# Designing a minibinder for a Fusarium peroxiredoxin

The target is a peroxiredoxin C-terminal domain-containing protein from Fusarium.

Target sequence: MISQEDLDNIAEKGIAFIIRSVFVIDPSKKIRLTMMYPASAGRNSAEVLRAIDSLQTGDKKGVVTPINWQVGDDVIVPPSVSTEDAEKKFGNVREVKPYWRFTKA

Starting binder: QLNYGPPNLVSPLPGGRLILEFFAPDPNDPSKRVSIEVRFKNVKKSDVIIVYDSNGVPTEIKYSKKIKRRAIRTIRRRAKHPIVFREMVDLLN

Folding the sequences together gives this model.
Amino acid sequence: MISQEDLDNIAEKGIAFIIRSVFVIDPSKKIRLTMMYPASAGRNSAEVLRAIDSLQTGDKKGVVTPINWQVGDDVIVPPSVSTEDAEKKFGNVREVKPYWRFTKA
Amino acid sequence: QLNYGPPNLVSPLPGGRLILEFFAPDPNDPSKRVSIEVRFKNVKKSDVIIVYDSNGVPTEIKYSKKIKRRAIRTIRRRAKHPIVFREMVDLLN
């Protein structure tokens, strides 16, 4: 369990182990994603934006993004959506396995 | 429409620092984003509160009035379009 005091103390003490955190917050003020970096590791701003694009794509289209996803890549049909419903919604669905189906985003 | 959303953000830095980054679609080119960064020094514990659920997952961030006012003032000065201003400020309220 990480308390607010633990985060504040790390930032205030200025020790070599300072944790830098990124919180991605949606318009309803819900935290959707947290990234934590040691002070020695600079953030990659392109990755933050890619993660935001992934979350927005999932929210807008009802899909999930696969490993190493970049904007424009195919996306995964959630297990709760039948192939028939997915084809009505997305058009073409590529089925690798019954539980592993892709479509264009 | 590709609305976006959210800032990022709370990124505690050494010495009680805070950086807030706000993003909105560029009104002149919707395929691009504009961003505004607001930096704070001497941030106190009461200025930023993170709310956690029962599993220890952060769910919400609350900002003091001081943080909100400074961020809004910076966004007003730097946002060139009213749409950008409104979208970014909505995340603080």
């Amino acid at each position: 369990m990480i308390s607010q005091e633990d985060l504040d103390n790390i930032a205030e003490k200025g020790i070599a182990f300072i944790i830098r955190s990124v919180f991605v917050i949606d318009p309803s003020k819900k935290i959707r994603l947290t990234m934590m970096y040691p002070a020695s590791a600079g953030r990659n701003s392109a990755e933050v934006l890619r993660a935001i694009d992934s979350l927005q794509t999932g929210d807008k289209k009802g899909v999930v993004t696969p490993i190493n996803w970049q904007v424009g890549d195919d996306v995964i049909v959630p297990p709760s959506v039948s192939t028939e419903d997915a084809e009505k919604k997305f058009g073409n669905v590529r089925e690798v396995k019954p539980y592993w189906r892709f479509t264009k985003a | 429409q590709l609305n976006y959303g959210p800032p990022n953000l709370v990124s505690p830095l050494p010495g009680g620092r805070l950086i807030l980054e706000f993003f909105a679609p560029d009104p002149n080119d919707p395929s691009k984003r504009v961003s505004i960064e607001v930096r704070f020094k001497n941030v106190k514990k009461s200025d930023v509160i993170i709310v956690y659920d029962s599993n220890g997952v952060p769910t919400e961030i609350k900002y003091s009035k001081k943080i909100k006012r400074r961020a809004i003032r910076t966004i007003r000065r730097r946002a060139k379009h009213p749409i950008v201003f409104r979208e970014m400020v909505d995340l603080l309220n």

All structures and binding effects described here are predicted by computer, not measured in a laboratory.

## Strands 4 and 5 and the N-terminal loop

Problem: Binder Y4 grazes target Q56, while I50 packs on target F23 and makes a backbone hydrogen bond to target Q4. How does the mutant Y4Q, I50N compare with the parent, the best design so far?

Solution: Predicted affinity is lower, so the starting design remains the parent. No reliable pose emerges. Polar asparagine may cover F23 poorly, though either swap could be responsible.

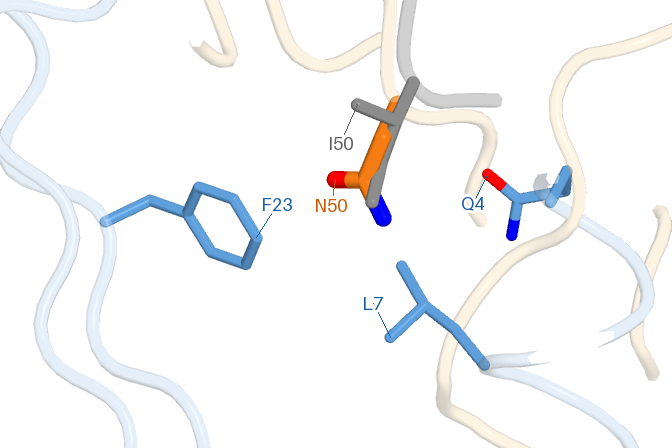
I50N on the parent's pose near target Q4, L7 and F23, with the old side chain gray, the new orange and target residues blue. Dashes in these pictures mark polar contacts in a single prediction; only those that persist from model to model count as bonds in the text.

Problem: Binder Y52 brushes target I2, S3, Q4 and L7, and E60 brushes target K29 and I31. What follows from Y52K with E60G?

Solution: The mutant is expected to be a weaker binder, and its placement is uncertain. Such light contacts explain little, but glycine may loosen strand 5.

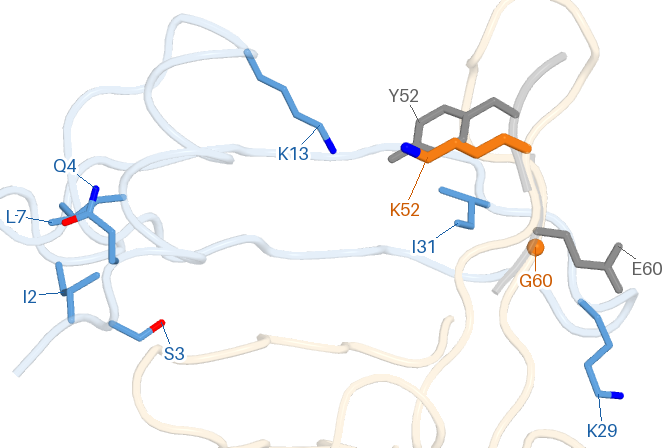
Y52K and E60G near target Q4, L7, K29 and I31.

## Strand 1 and its surroundings

Problem: Binder G5 and N8 skim target Q56 and F23, respectively. S11 hydrogen-bonds to target R43 and the S21 backbone, and P14 packs on target I18. What do G5E, N8A, S11V and P14D do?

Solution: Predicted binding is greatly improved, and this mutant becomes the parent. In a shifted pose, V11 packs on target F23 and pairs with its backbone, and A8 packs on target I52. Binder D14 and E21 form salt bridges with target R20 and R43. These gains apparently outweigh some lost packing and E5's proximity to the like-charged target D53. Valine suits a strand, but no single swap can be credited.

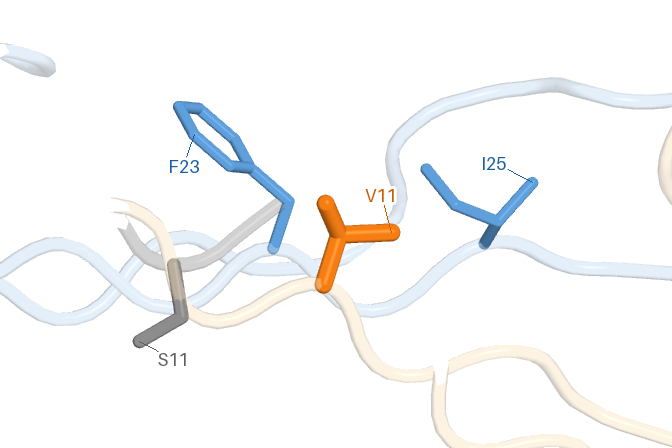
S11V near target F23 and I25, with the old binder laid onto the new pose.

Problem: Binder P7 packs on target P27, and L13 packs on target F17 and pairs with the S21 backbone. R33 bonds to target D53 and Q56, while D90 grazes target K29. How do P7V, L13R, R33H and D90V fare?

Solution: They are predicted to destabilize the complex severely, leaving no dependable pose. Mostly neutral histidine probably forfeits the D53 salt bridge, though the other swaps may contribute.

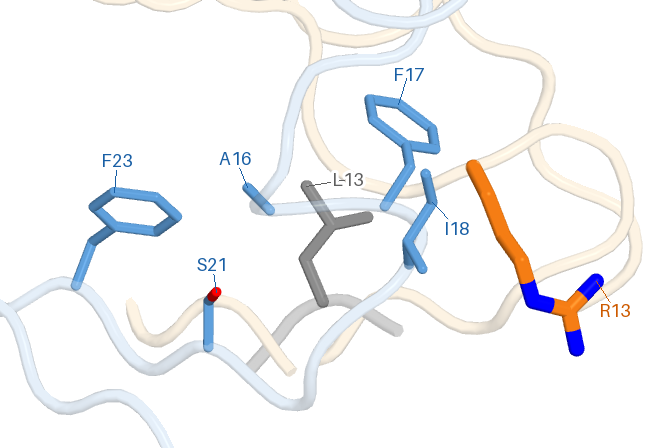
L13R on the parent's pose near target F17, S21 and F23.

Problem: Binder L9 packs on target I25 and pairs with its backbone, and P58 rests on target F23. What happens with L9K and P58Q?

Solution: The mutant is predicted to bind much more weakly and cannot be placed with confidence. Both swaps put polar groups against a hydrophobic patch, a plausible cause.

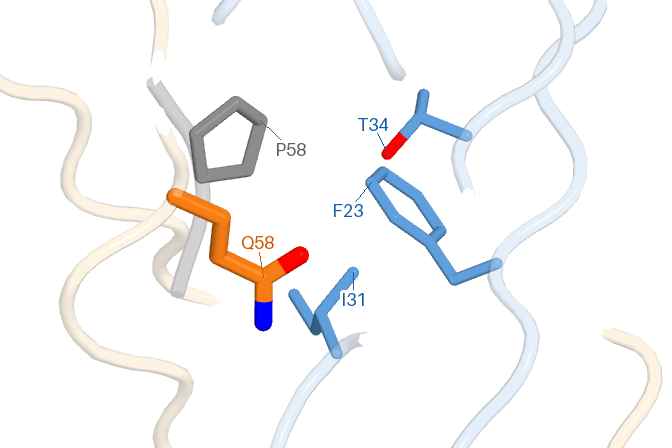
P58Q on the parent's pose near target F23, I31 and T34.

Problem: Binder V10 packs on target V48, and L13 meets target F17 and S21. What is the effect of V10I with L13A?

Solution: Predicted affinity is far lower. The binder adopts a different pose in which neither new residue keeps a steady contact. Alanine may be too short for F17, or isoleucine may crowd V48.

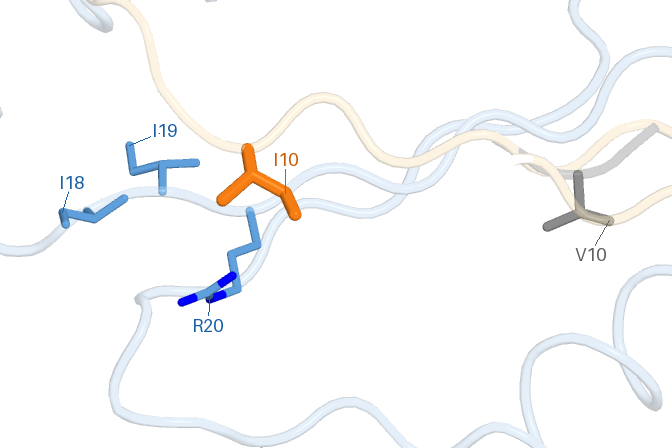
V10I near target I18, I19 and R20, with the old binder laid onto the new pose.

## Side chains across the sheet

Problem: Binder R33 forms a salt bridge with target D53 and a hydrogen bond with target Q56. What does R33L do alone?

Solution: Predicted binding is sharply reduced, with no trustworthy pose. Leucine can make neither bond, which suggests that arginine's charged tip anchors the binder to this helix.

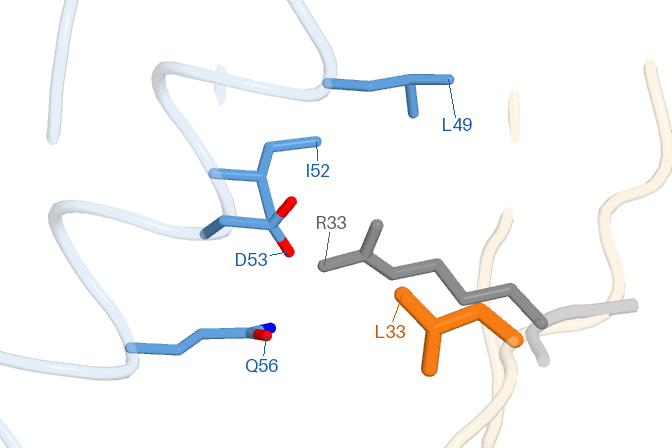
R33L on the parent's pose near target L49, I52, D53 and Q56.

Problem: Binder I49, in strand 4, has no steady contact with the target. How does I49E compare?

Solution: It is predicted to bind more tightly and becomes the parent. E49 makes no lasting contact either, so the interface does not explain the gain. Glutamate may simply suit the binder's own surface.

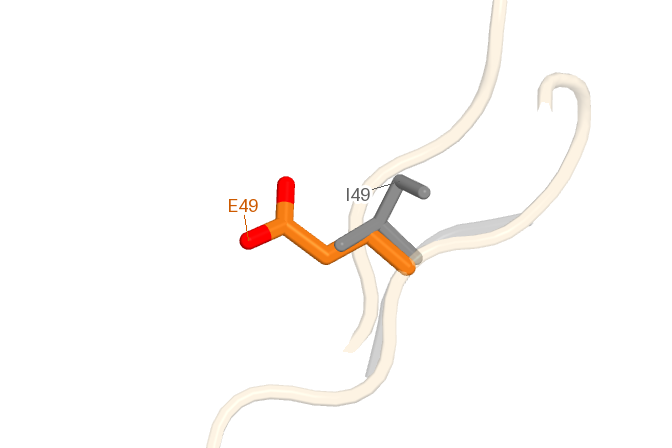
I49E, with no target residue close enough to be drawn.

Problem: Binder A8 packs on target I52, K44 and V48 skim target F17, and E60 now forms a salt bridge with target K30. What comes of A8S, K44R, V48I and E60S?

Solution: The mutant is expected to be a much weaker binder. Its S8 and I48 hold no steady contact, R44 still skims F17, and S60 only brushes target K29 and I31. Binder P6, E21 and L92 also lose interactions. Losing both the I52 packing and salt bridges probably contributes.

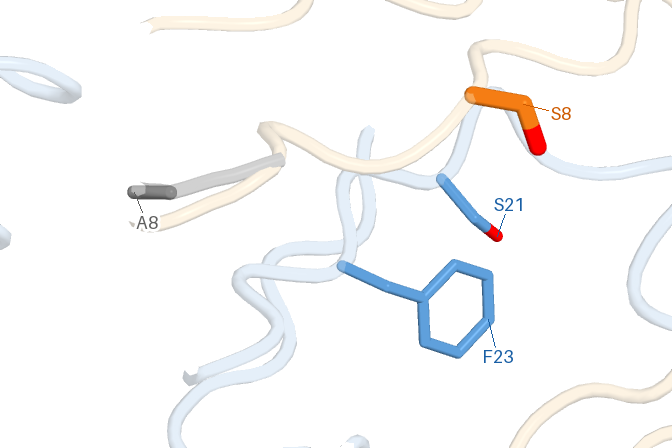
A8S near target S21 and F23, with the old binder laid onto the new pose.

## Strands 1 and 5

Problem: Binder E5 lies near the like-charged target D53, and L9 pairs with and packs on target I25. What results from E5D and L9F?

Solution: Predicted affinity falls steeply. The pose changes, and neither new residue keeps steady contact. Aspartate retains the negative charge, and phenylalanine may be too bulky beside I25.

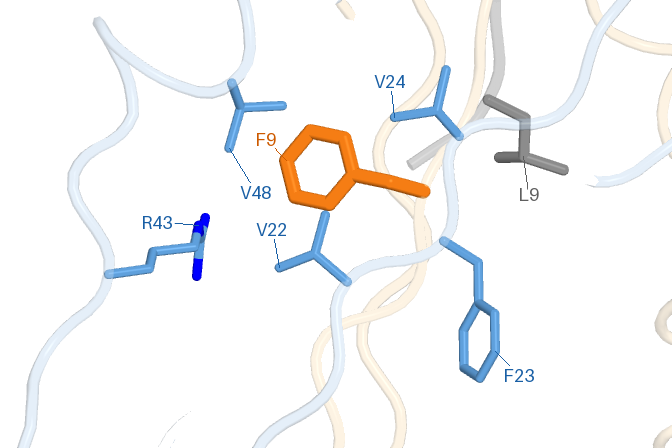
L9F near target F23, V24 and V48, with the old binder laid onto the new pose.

Problem: Binder P6 packs on and hydrogen-bonds to target Q56, and P7 packs on target P27. V43 grazes target F17, and T59 pairs with the backbone of target I31. How do P6K, P7N, V43P and T59V fare?

Solution: They are predicted to destabilize the complex greatly. V59 keeps the backbone pairing, but K6, N7 and P43 lack steady contacts. The pose shifts, target R43 trades binder E21 for D14, and binder L13 leaves target F17. New contacts by binder F23 and N93 apparently cannot compensate.

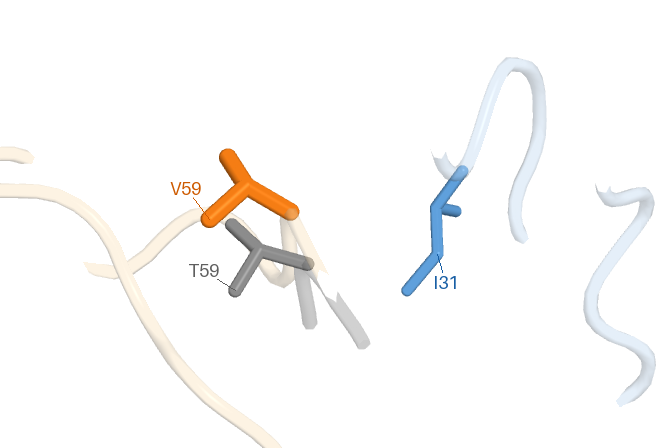
T59V beside target I31.

Problem: Binder A8 packs on target I52, D14 forms a salt bridge with target R20, and I61 covers target F23, I25 and I31. L91 brushes the target around P27. What do A8R, D14N, I61P and L91E do?

Solution: Predicted binding is much reduced, and no clear pose emerges. Among several possible causes, asparagine removes a charge and proline could disrupt strand 5.

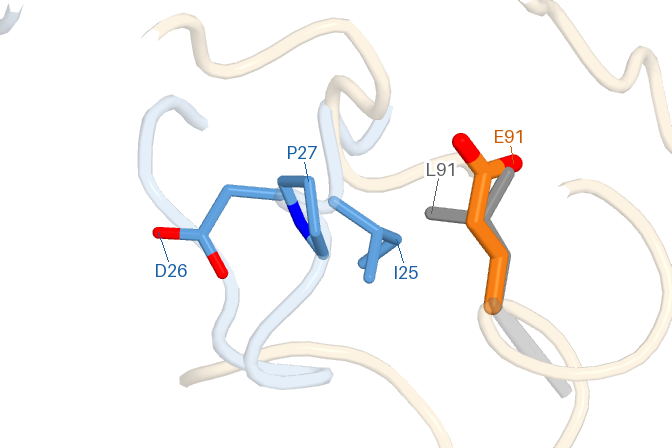
L91E on the parent's pose near target I25, D26 and P27.

Problem: Binder L9 and V11 pair with and pack on target I25 and F23, respectively. I50 also packs on F23, and L91 skims target P27 and its neighbors. What about L9W, V11Q, I50S and L91S?

Solution: The mutant is predicted to bind far more weakly, without a settled pose. Polar replacements probably cover F23 poorly, and tryptophan may crowd I25.

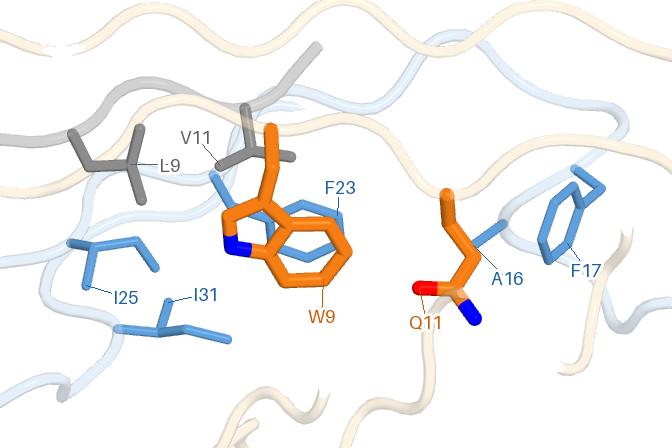
L9W and V11Q on the parent's pose near target F23, I25 and I31.

Problem: Binder I61 packs on target F23, I25 and I31. What does I61F change?

Solution: Predicted binding is essentially unchanged, and the parent stays. F61 packs on F23 and I31 but no longer on I25. The patch seems to accept another hydrophobic shape without rewarding extra size.

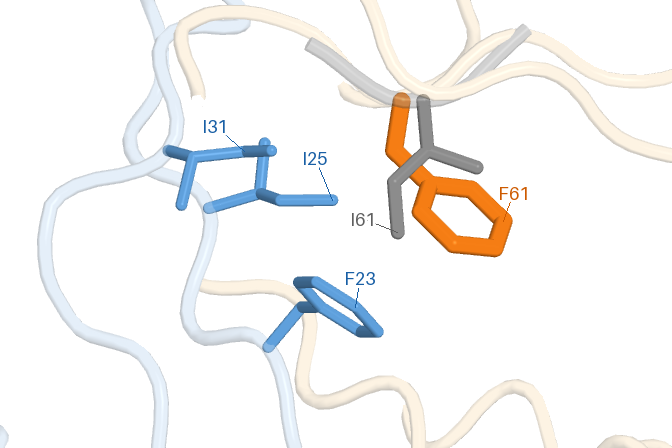
I61F beside target F23, I25 and I31.

## The loops and strand 1

Problem: Binder K45, in a loop, packs on target K13. What is the effect of K45G?

Solution: Predicted affinity is much lower, and the pose becomes uncertain. That contact hardly explains so large a loss. Glycine may also make the loop too flexible.

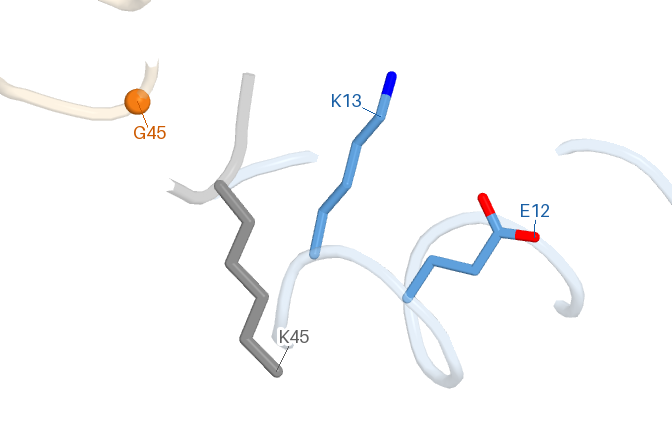
K45G on the parent's pose near target E12 and K13.

Problem: Binder Y4 grazes target K60, and V11 pairs with and packs on target F23. E21 and E60 form salt bridges with target R43 and K30. How do Y4F, V11I, E21Y and E60D fare?

Solution: The mutant is expected to be a far weaker binder and has no reliable pose. Tyrosine cannot keep the R43 salt bridge, though the conservative swaps may matter too.

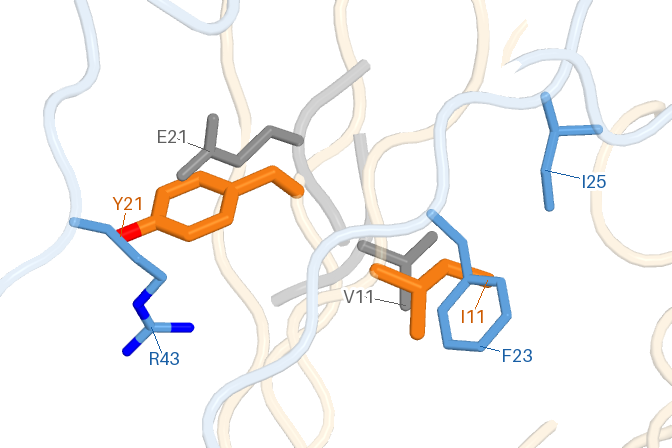
V11I and E21Y near target F23, I25 and R43.

Problem: Binder Y4 grazes target K60, A8 packs on target I52, and L13 meets target F17, S21 and F23. L92's backbone hydrogen-bonds to target K29. What follows from Y4E, A8H, L13A and L92Y?

Solution: Predicted binding drops sharply, and placement is doubtful. L13A again appears in a losing mutant, hinting that side-chain size matters there, but it is never tested alone.

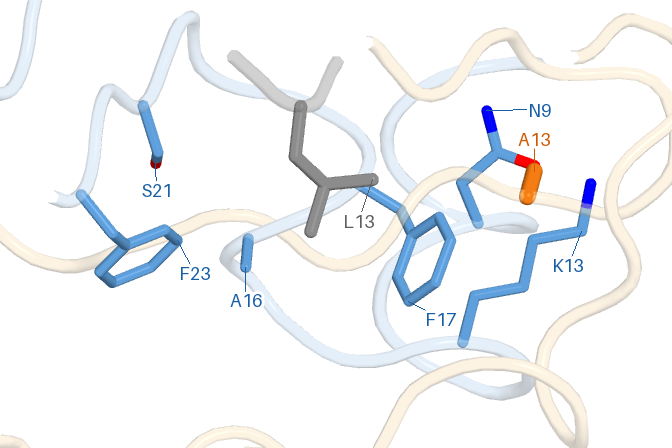
L13A on the parent's pose near target F17, S21 and F23.

Problem: Binder Y4 lightly touches target K60, and P7 packs on target P27. What do Y4K and P7A do?

Solution: They are predicted to stabilize the complex, and this mutant becomes the parent. The pose shifts: K4 forms a salt bridge with target D53, and A7 packs on target I52. Binder E5 leaves D53 and replaces P6 at target Q56, while binder L2 and N3 reach target T57 and K60. Better charge matching and a freer backbone may both help, but the swaps are not separated.

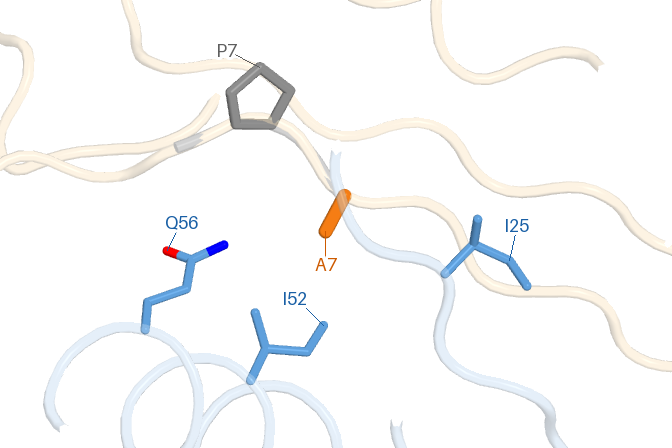
P7A near target I25, I52 and Q56, with the old binder laid onto the new pose.

Problem: Binder L13 now packs on target R20. How does L13I compare?

Solution: Predicted affinity is about the same, so the parent stays. I13 packs on R20 too, joined by binder V11. Similar size and hydrophobicity probably make the two residues interchangeable here.

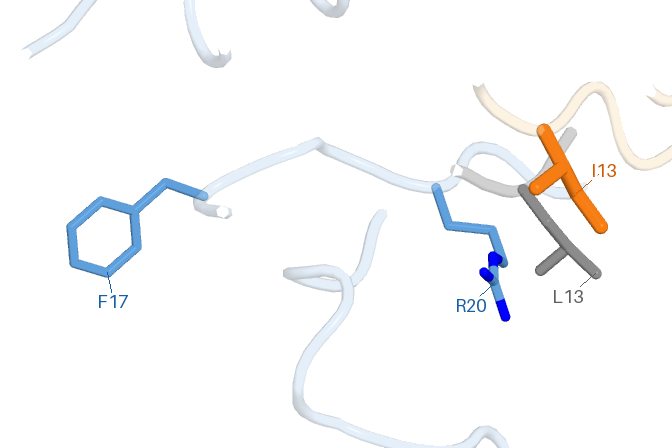
L13I near target F17 and R20.

## The whole interface

The best design carries Y4K, G5E, P7A, N8A, S11V, P14D and I49E, and is predicted to bind far more tightly than the start, in a confident pose.

Final binder: QLNKEPAALVVPLDGGRLILEFFAPDPNDPSKRVSIEVRFKNVKKSDVEIVYDSNGVPTEIKYSKKIKRRAIRTIRRRAKHPIVFREMVDLLN

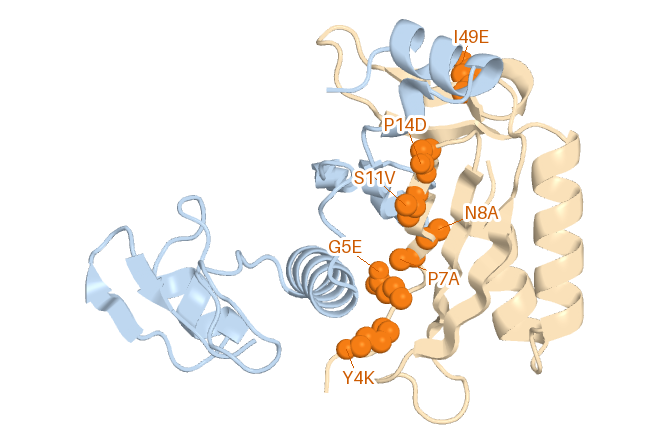
The final complex, with the target pale blue, the binder pale orange and side chains that differ from the start as orange spheres.

The predictions favor a binder that pairs with the target's strands. In the final pose, strand 1 has slid by one residue, so binder A8 and V10 pair with target I25 and F23, while binder T59 pairs with target I31.

Hydrophobic side chains suit binder positions 10, 50 and 61 over target F23, with isoleucine or phenylalanine acceptable at 61. Binder A7 and F23 cover target I52, L9 meets target V24 and V48, and leucine or isoleucine at 13 lies against target R20.

Around this core, the predictions favor complementary charges: binder R33 and K4 at target D53, K45 at target D8, and E60 at target K30. Glutamate is also favored at 49, away from the target.

The clearest swaps to avoid are R33L and K45G, each very costly alone. Combined swaps also argue, less firmly, against polar residues over target F23, bulky or charged residues at binder position 9, alanine at 13, and glycine or proline in strand 5.